Swaps in a minibinder against a Paracoccus CerR family protein

The target is a CerR family C-terminal domain-containing protein from Paracoccus.

Target sequence: MSDSTSSTGPQTVPSDAPTGTRADLIAAGLALFGRDGFAGTSTRALAAMAKTNIASISYHFGGKDGLRLACGAEVLRRMTSVAGTPGPVPAMPPDRAAKMLEAMLRAIVGFLALDPGARQMLGFVMRELAEDGPALDLFFTDFISPKHRQLCALVGMASGRDPASEDTKLLVFSMIGQVLYFRIGQPIVCRQLEWQDYGPAEARAIADRLVANMHAMLKVP

Starting binder sequence: MSSEKYRELKEYLLELIDEMEEEIEEAFEEMDPGTPEAKEILKEIREKIREMKSSKDNDPDAVYKMFDFLFDIFQAYLFLEDILEEQ

Predicted starting complex, target first:
């Protein structure tokens, strides 16, 4: 398992999916930057995987650095589509907030377990974290920070917790960690449970477990 | 990317849509929305669910739009509840 191309610059989210040679180069970047790291990925390898020439990288992205940022923008677009637009939510009853959290959790589990590109996307994100890469600032500002605040607000409404408290913030991060483990740990999970892979039934089983965990965590002081 | 590769994600999302539809219909099964505004919003919710369930397309963009529809339906549902609480 493991993970190897006339507008320029990063895109805002999420209605502008890339097409054509741009899409092929972004897919190659997500694969190779995630697998080999930024410094370890040559423009020749990127062009070869995208089935295009080296000049296309310069033409479409201004070079390998611009492609890295475009990969970041594509990850941002996908996460926004899957997890919903970050931002304030209206006040709502506790049971409604819990249902919204559940729907969001089931959607992201489905994406991470079943989307054919999710492993490579996560590999790219993990490399950006490890390298302190420039796409990390984009992820944080435009998605992670406002989404985390939104989730804390929903947890507050669902449970009566203070959404600004450090404990609520850590609770939300712990739920995110549980979700990510099933993508990262898939070989271990599948070996231990004797699953061939994650299909829809397996994704549902994971989501049901995590939804049950969420409800239990909402009840703990 | 081949549309077949997205088939399993689409299948999973359709199950979520089915479960959401059941919850919405159960919540409003015997409710008579008292205002024209509430009736129109409930009609819009039902139409969006039909649109999501009728999609035949397995390409990645179509499957990703199913995520958008899920969240649009929740937004419409929350708005409807606000209106009904004001009655």
């Amino acid at each position: 398992m493991s993970d190897s191309t006339s507008s320029t610059g990063p895109q805002t989210v999420p209605s502008d999916a890339p097409t054509g040679t741009r899409a092929d180069l972004i897919a190659a970047g997500l694969a190779l930057f995630g697998r080999d790291g930024f410094a370890g990925t040559s423009t020749r390898a990127l062009a070869a995987m995208a089935k295009t020439n080296i000049a296309s990288i310069s033409y479409h992205f201004g070079g390998k650095d611009g492609l890295r940022l475009a990969c970041g923008a594509e990850v941002l677009r996908r996460m926004t589509s899957v997890a919903g637009t970050p931002g304030p939510v209206p006040a709502m009853p506790p049971d409604r907030a819990a249902k919204m959290l559940e729907a969001m959790l089931r959607a992201i589990v489905g994406f991470l377990a079943l989307d054919p590109g999710a492993r490579q996307m996560l590999g790219f994100v993990m490399r950006e974290l490890a390298e302190d890469g420039p796409a990390l600032d984009l992820f944080f500002t435009d998605f992670i920070s406002p989404k985390h605040r939104q989730l804390c607000a929903l947890v507050g409404m669902a449970s009566g917790r203070d959404p600004a408290s450090e404990d609520t913030k850590l609770l939300v991060f712990s739920m995110i960690g549980q979700v990510l483990y099933f993508r990262i740990g898939q070989p271990i999970v599948c070996r231990q449970l004797e699953w061939q892979d994650y299909g829809p039934a397996e994704a549902r089983a994971i989501a049901d477990r995590l939804v049950a965990n969420m409800h239990a965590m909402l009840k703990v002081p | 990317m081949s549309s077949e590769k997205y088939r399993e994600l689409k299948e999973y999302l359709l199950e979520l849509i089915d479960e959401m539809e059941e919850e919405i219909e159960e919540a409003f099964e015997e409710m008579d929305p008292g205002t024209p505004e509430a009736k129109e919003i409930l009609k819009e919710i039902r139409e969006k669910i039909r649109e999501m369930k009728s999609s035949k397309d397995n390409d990645p963009d179509a499957v990703y739009k199913m995520f958008d529809f899920l969240f649009d339906i929740f937004q419409a549902y929350l708005f409807l509840e606000d209106i009904l609480e004001e009655q």

All structures and binding outcomes here were predicted by a model, and none was measured in an experiment.

Mutant 1. L16F and E23Q were made in helix 1 of the starting binder, the first reference. L16 had rested against target R106, and E23 had formed a salt bridge with target K99. The mutant was predicted to bind worse, and the model could not place it reliably. The ring may have crowded R106, or the neutral amide may have been a poor partner for K99.

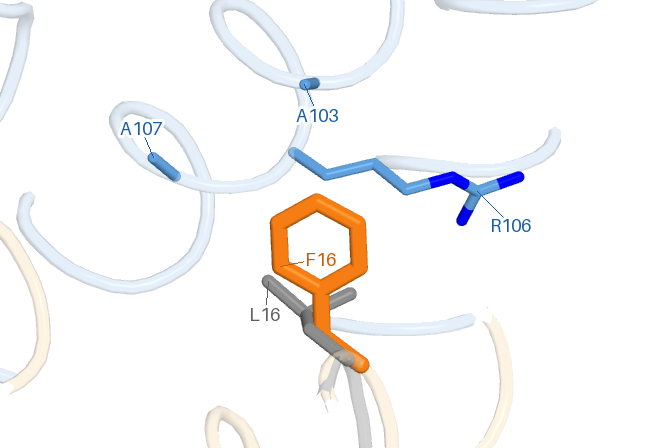
L16F beside target A103, R106 and A107, with the old side chain gray, the new one orange and target residues blue. Throughout, dashed lines are the polar contacts of just the one model drawn; only those that persist from model to model count as bonds in the text.

Mutant 2. F71V and Y77F changed binder helix 3, where F71 had lain over target A83, G84 and M104, and Y77 against target R96. The modelled interaction got weaker, with no dependable docking. Valine may have been too short to cover the ring's patch, though the hydroxyl lost at 77 could also have mattered.

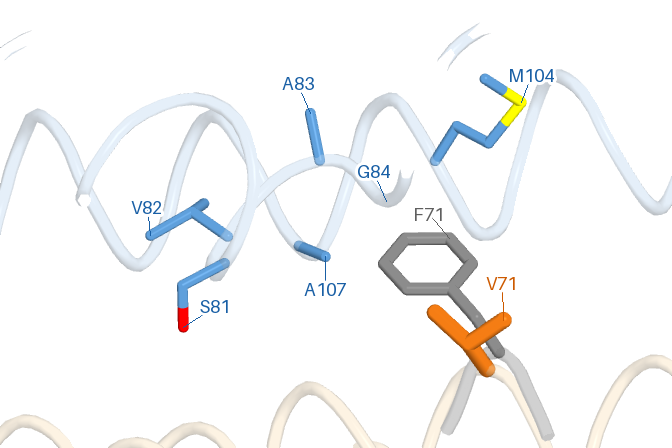
F71V with target V82, A83, G84 and M104.

Mutant 3. E81W replaced a binder glutamate that had formed a salt bridge with target R96. Predicted binding was about the same, so the reference stayed. The tryptophan lay against R96, and smaller contacts came and went elsewhere. Aromatic rings can pack well on arginine, which perhaps made up for the lost charge pair.

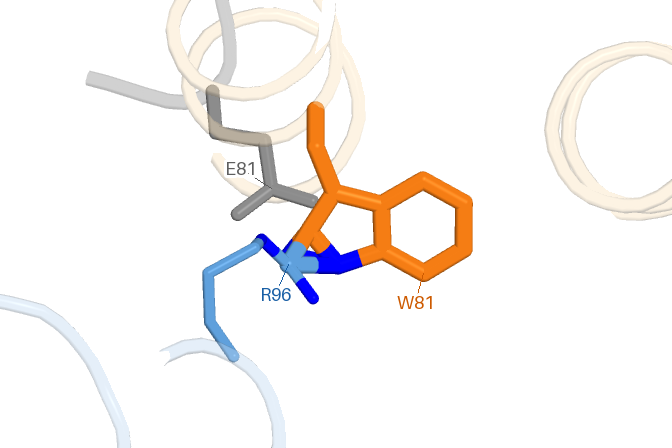
E81W with target R96.

Mutant 4. E8Q was paired with Y64E. Binder E8 had touched target P200, while Y64 had packed against target R78 and F111 and hydrogen-bonded to target S81 and D115. The pair was expected to hurt, and the binder's position became uncertain. Losing the well-connected ring seemed the likelier cause, though neither swap was tested alone.

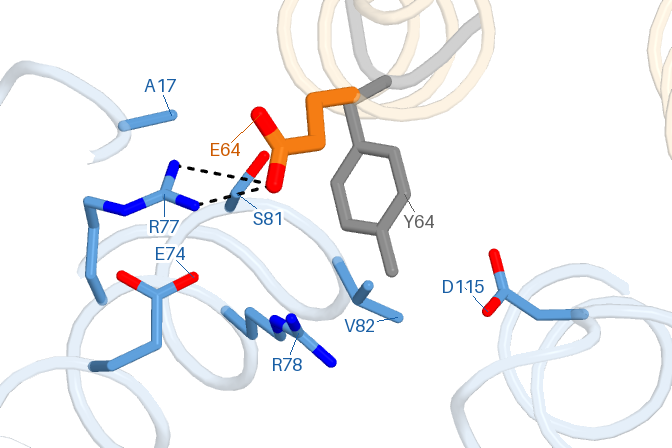
Y64E with target R77, R78, S81 and D115.

Mutant 5. E11Y put a ring where the binder's glutamate had touched target P200. This mutant was predicted to bind worse. No trustworthy complex emerged, so there were no new contacts to explain why.

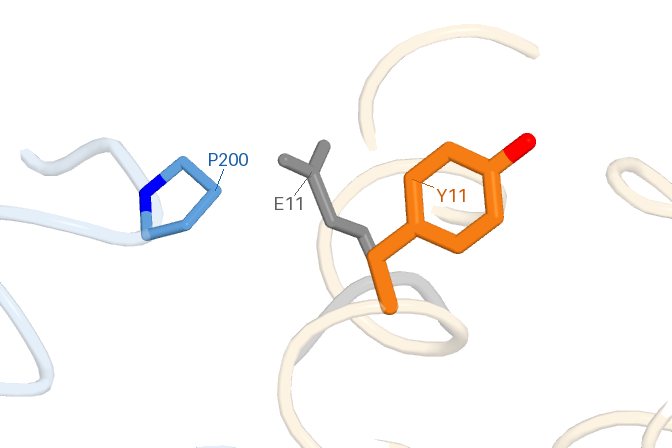
E11Y with target P200.

Mutant 6. Y6F removed the hydroxyl from a binder tyrosine that had leaned on target P116. The modelled interaction got stronger, and this mutant became the reference. F6 itself had no lasting contact with the target. Elsewhere, binder L16 reached target A107, and binder D61 met target A17 and formed a salt bridge with target R77, while contacts with target D115 and M104 were lost. The benefit may have come indirectly, from a small change in how the binder sat.

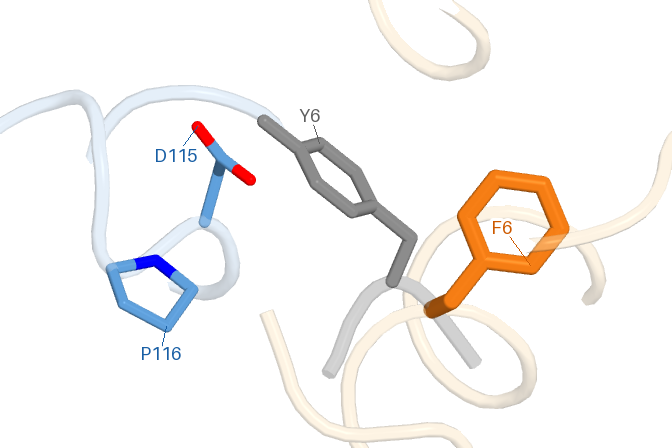
Y6F with target D115 and P116.

Mutant 7. Y64A and F74A cut back aromatic residues on binder helix 3. In the reference, Y64 covered target R78, S81, V82 and F111, and F74 covered target M100 and A103. Predicted binding was far worse, and no reliable placement was found. Alanine presumably left both patches bare, but the cost could not be divided between the swaps.

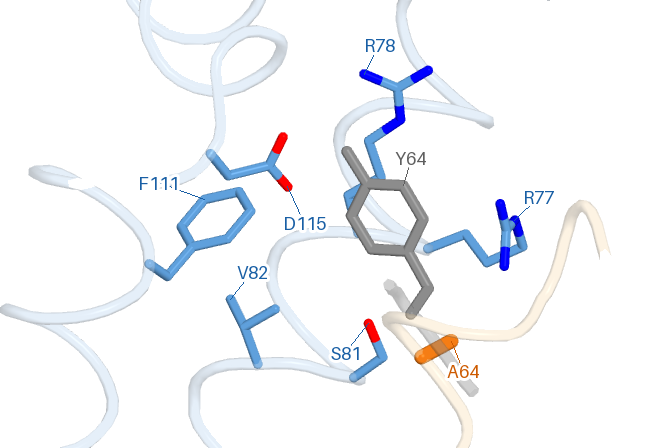
Y64A with target R78, S81, V82 and F111.

Mutant 8. E25L came with Y64D. Binder E25 had no regular target partner, and Y64 lay across target R78, S81, V82 and F111. The modelled interaction got much weaker. L25 stayed off the target, while D64 formed salt bridges with target R77 and R78. The binder shifted, separating its D61 from target A17 and R77 and its V63 from target F111. The new charge pairs apparently could not replace the ring's packing, although E25L may have contributed.

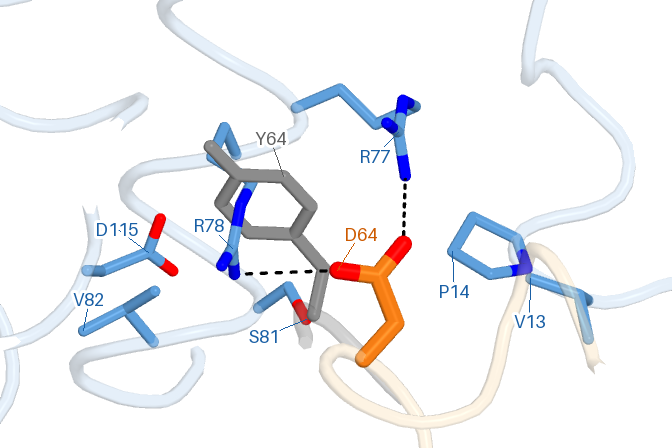
Y64D with target R77, R78, S81 and V82.

Mutant 9. Y64I alone put a branched hydrocarbon in place of the binder ring that touched target R78, S81, V82 and F111. The swap was expected to hurt. Isoleucine kept R78 and S81 but missed V82 and F111, and binder K5 lost its hydrogen bond to the backbone of target Y198. Being hydrophobic was evidently not enough. Like the earlier replacements at 64, this one suggested a need for tyrosine's reach and flat face.

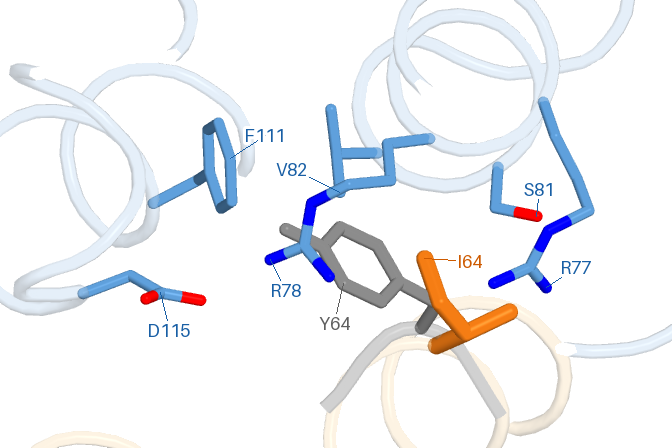
Y64I with target R78, S81, V82 and F111.

Mutant 10. D61E and F71Y were combined. D61, in a binder loop, had touched target A17 and paired with target R77, and F71 had covered target V82, A83 and G84. The mutant was predicted to bind far worse. Y71 added a hydrogen bond to the V82 backbone and reached target M104. E61 kept the aspartate's partners but sat close to target E74, and binder L16 and V63 lost target A107 and F111. Repulsion between the glutamates was a possible cause, though this pair could not establish it.

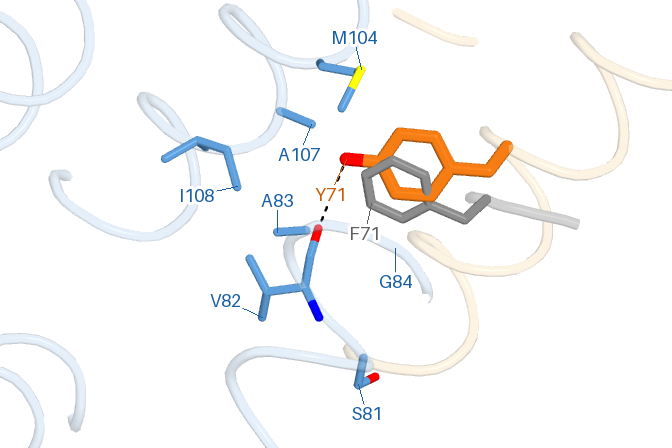
F71Y with target V82, A83, G84 and M104.

Mutant 11. K48R changed a residue on binder helix 2 that had no persistent target contact. The modelled interaction got weaker. R48 made no such contact either. Binder L16 lost target A107, while binder Y12 and F71 gained target R204 and M104. These shifts did not clearly explain the result.

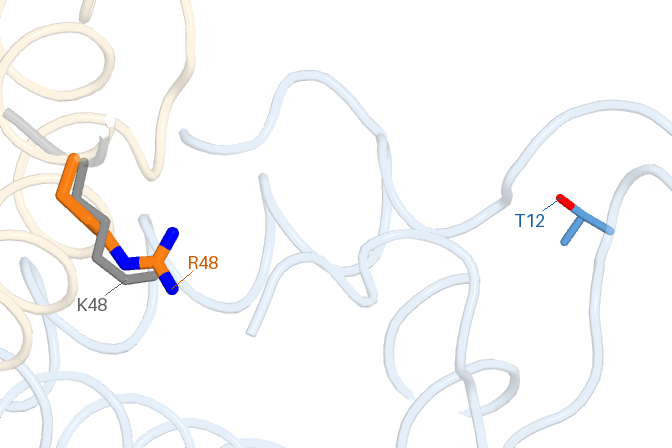
K48R with target T12.

Mutant 12. K5R was joined with F71Y. Binder K5 had touched target P116, paired with target D197 and hydrogen-bonded to the backbone of target Y198. F71 had covered target V82, A83 and G84. Together the swaps were expected to help, and both entered the reference. R5 kept the lysine's contacts, and Y71 retained the ring's packing while hydrogen-bonding to the V82 backbone. That bond had also appeared in mutant 10, so it did not guarantee a gain. The comparison cast suspicion on D61E there, but left the credit here undivided between K5R and F71Y.

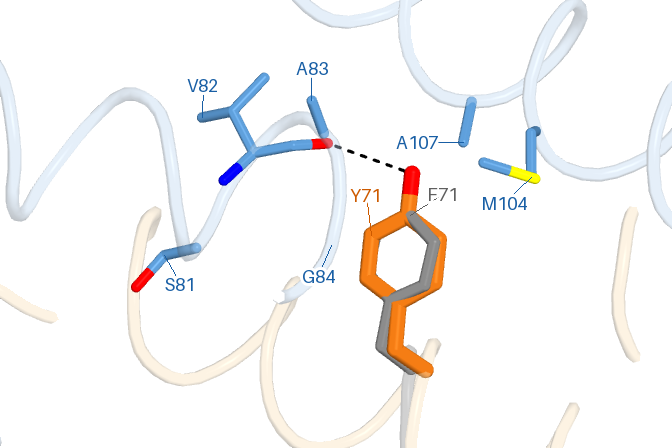
F71Y with target S81, V82, A83 and G84.

Mutant 13. E8M replaced the binder glutamate resting on target P200. The modelled interaction was essentially unchanged, and the swap was not kept. Methionine touched the same proline, binder R5 gained hydrogen bonds to the backbone of target A113 and L114, and binder F74 lost target M100. The proline contact probably depended on the side chain's carbons more than on its charge.

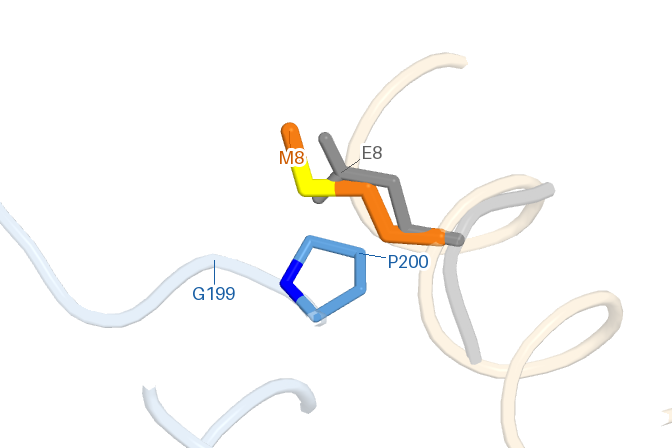
E8M with target G199 and P200.

Mutant 14. Y12N and D68L were made together. Binder Y12 had hydrogen-bonded to the backbone of target R106 and packed among target R106, G110, L114, A203 and R204. Binder D68 had hydrogen-bonded to target S81. Predicted binding was much worse, and the model settled on no credible arrangement. Asparagine was probably too small for the tyrosine's site, and leucine's side chain could not hydrogen-bond to S81. Either loss could have been responsible.

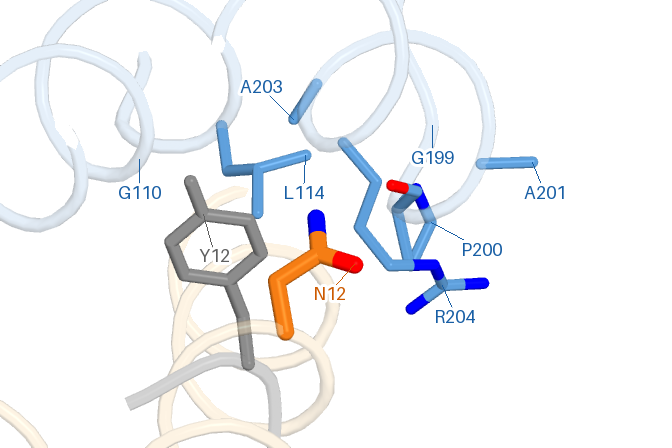
Y12N overlaid on the reference pose, with target G110, L114, A203 and R204.

Mutant 15. D61F and D82P replaced binder aspartates. D61 had touched target A17 and paired with target R77, close to the like charge of target E74, and D82 had paired with target R96. The combination was expected to hurt. F61 lay against target A17 and P18, but P82 had no regular partner. Both salt bridges disappeared, as did one between binder E85 and target R96. Those losses may explain the result, and proline may also have disturbed the end of helix 3.

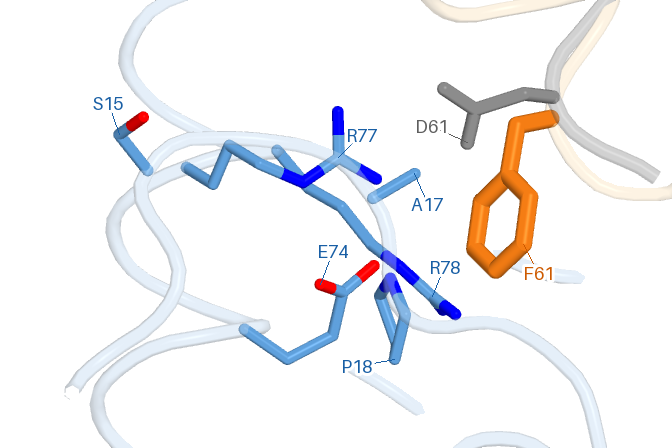
D61F with target A17, P18, E74 and R77.

Mutant 16. F67Y and E81Y placed tyrosines on binder helix 3. F67 had packed against target V82, A107 and F111, and E81 had formed a salt bridge with target R96. The mutant was predicted to bind better and became the reference. Y67 kept that packing and hydrogen-bonded to the backbone of A107 and F111, while Y81 lay against R96. Binder E23 and L78 also gained packing with target K99 and M92. Since a ring at 81 had been neutral in mutant 3, the hydroxyl at 67 was the more plausible source, though it was not tested alone.

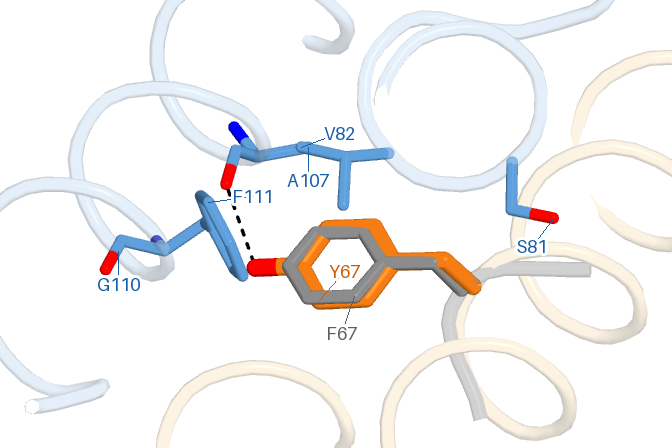
F67Y with target V82, A107 and F111.

Mutant 17. L16V and Y81S shortened binder side chains that had touched target R106 and A107, and target R96, respectively. Predicted binding hardly moved, and neither swap was carried forward. V16 touched target A103 and R106, binder L13 took over A107, and S81 of the binder still touched R96. Both positions seemed to tolerate smaller residues, unless opposing effects cancelled.

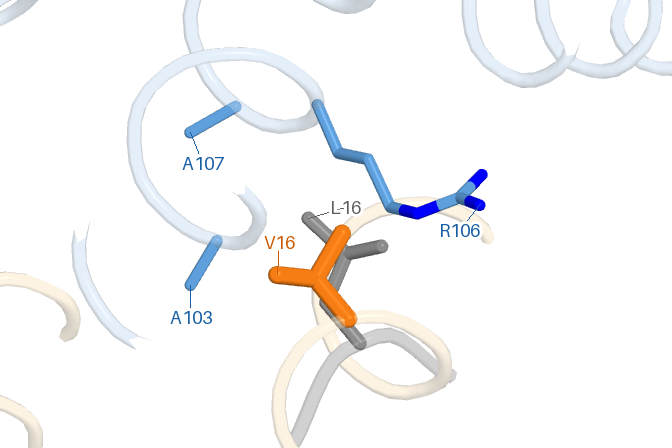
L16V with target A103, R106 and A107.

The best design overall was mutant 16, carrying K5R, Y6F, F67Y, F71Y and E81Y. It was predicted to bind far better than the starting binder, with a confidently modelled interface.

Final binder sequence: MSSERFRELKEYLLELIDEMEEEIEEAFEEMDPGTPEAKEILKEIREKIREMKSSKDNDPDAVYKMYDFLYDIFQAYLFLYDILEEQ

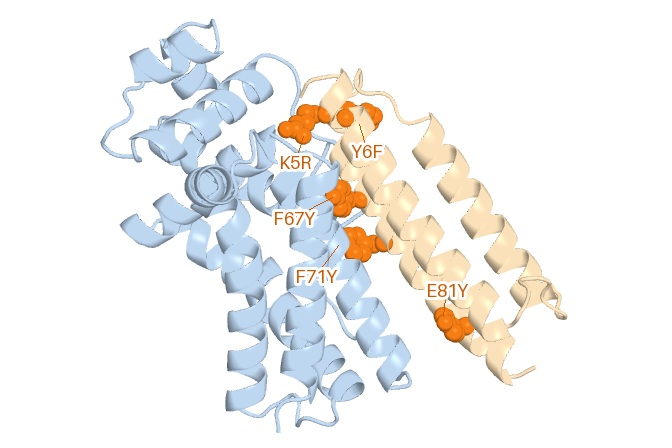
The final complex, with the target pale blue, the binder pale orange and side chains that differ from the start as orange spheres.

The predictions favored a row of aromatic rings on binder helix 3. Y64 spanned target R78, S81, V82 and F111, and had the clearest support, since every mutant that replaced it fared worse. Y67 and Y71 combined packing with hydrogen bonds to the target backbone, and F74 covered target M100 and A103. On binder helix 1, Y12 similarly packed against and hydrogen-bonded to target R106, and phenylalanine was preferred to tyrosine at 6. Most evidence for Y12, Y67, Y71 and F74 came from paired swaps.

Around these rings, the favored design matched the target's charges: binder R5 with target D197, and binder E15, E23 and D61 with target R204, K99 and R77. Binder D82 and E85 met target R96, and binder D68 hydrogen-bonded to target S81. Binder positions 8 and 81 accepted varied side chains, and 16 appeared to accept a smaller aliphatic one.

The predictions argued against shrinking the interface rings or trading the ring at 64 for a charge, and against E11Y and K48R. More tentatively, they disfavored a ring at 16, replacing the aspartate at 61, and proline at 82.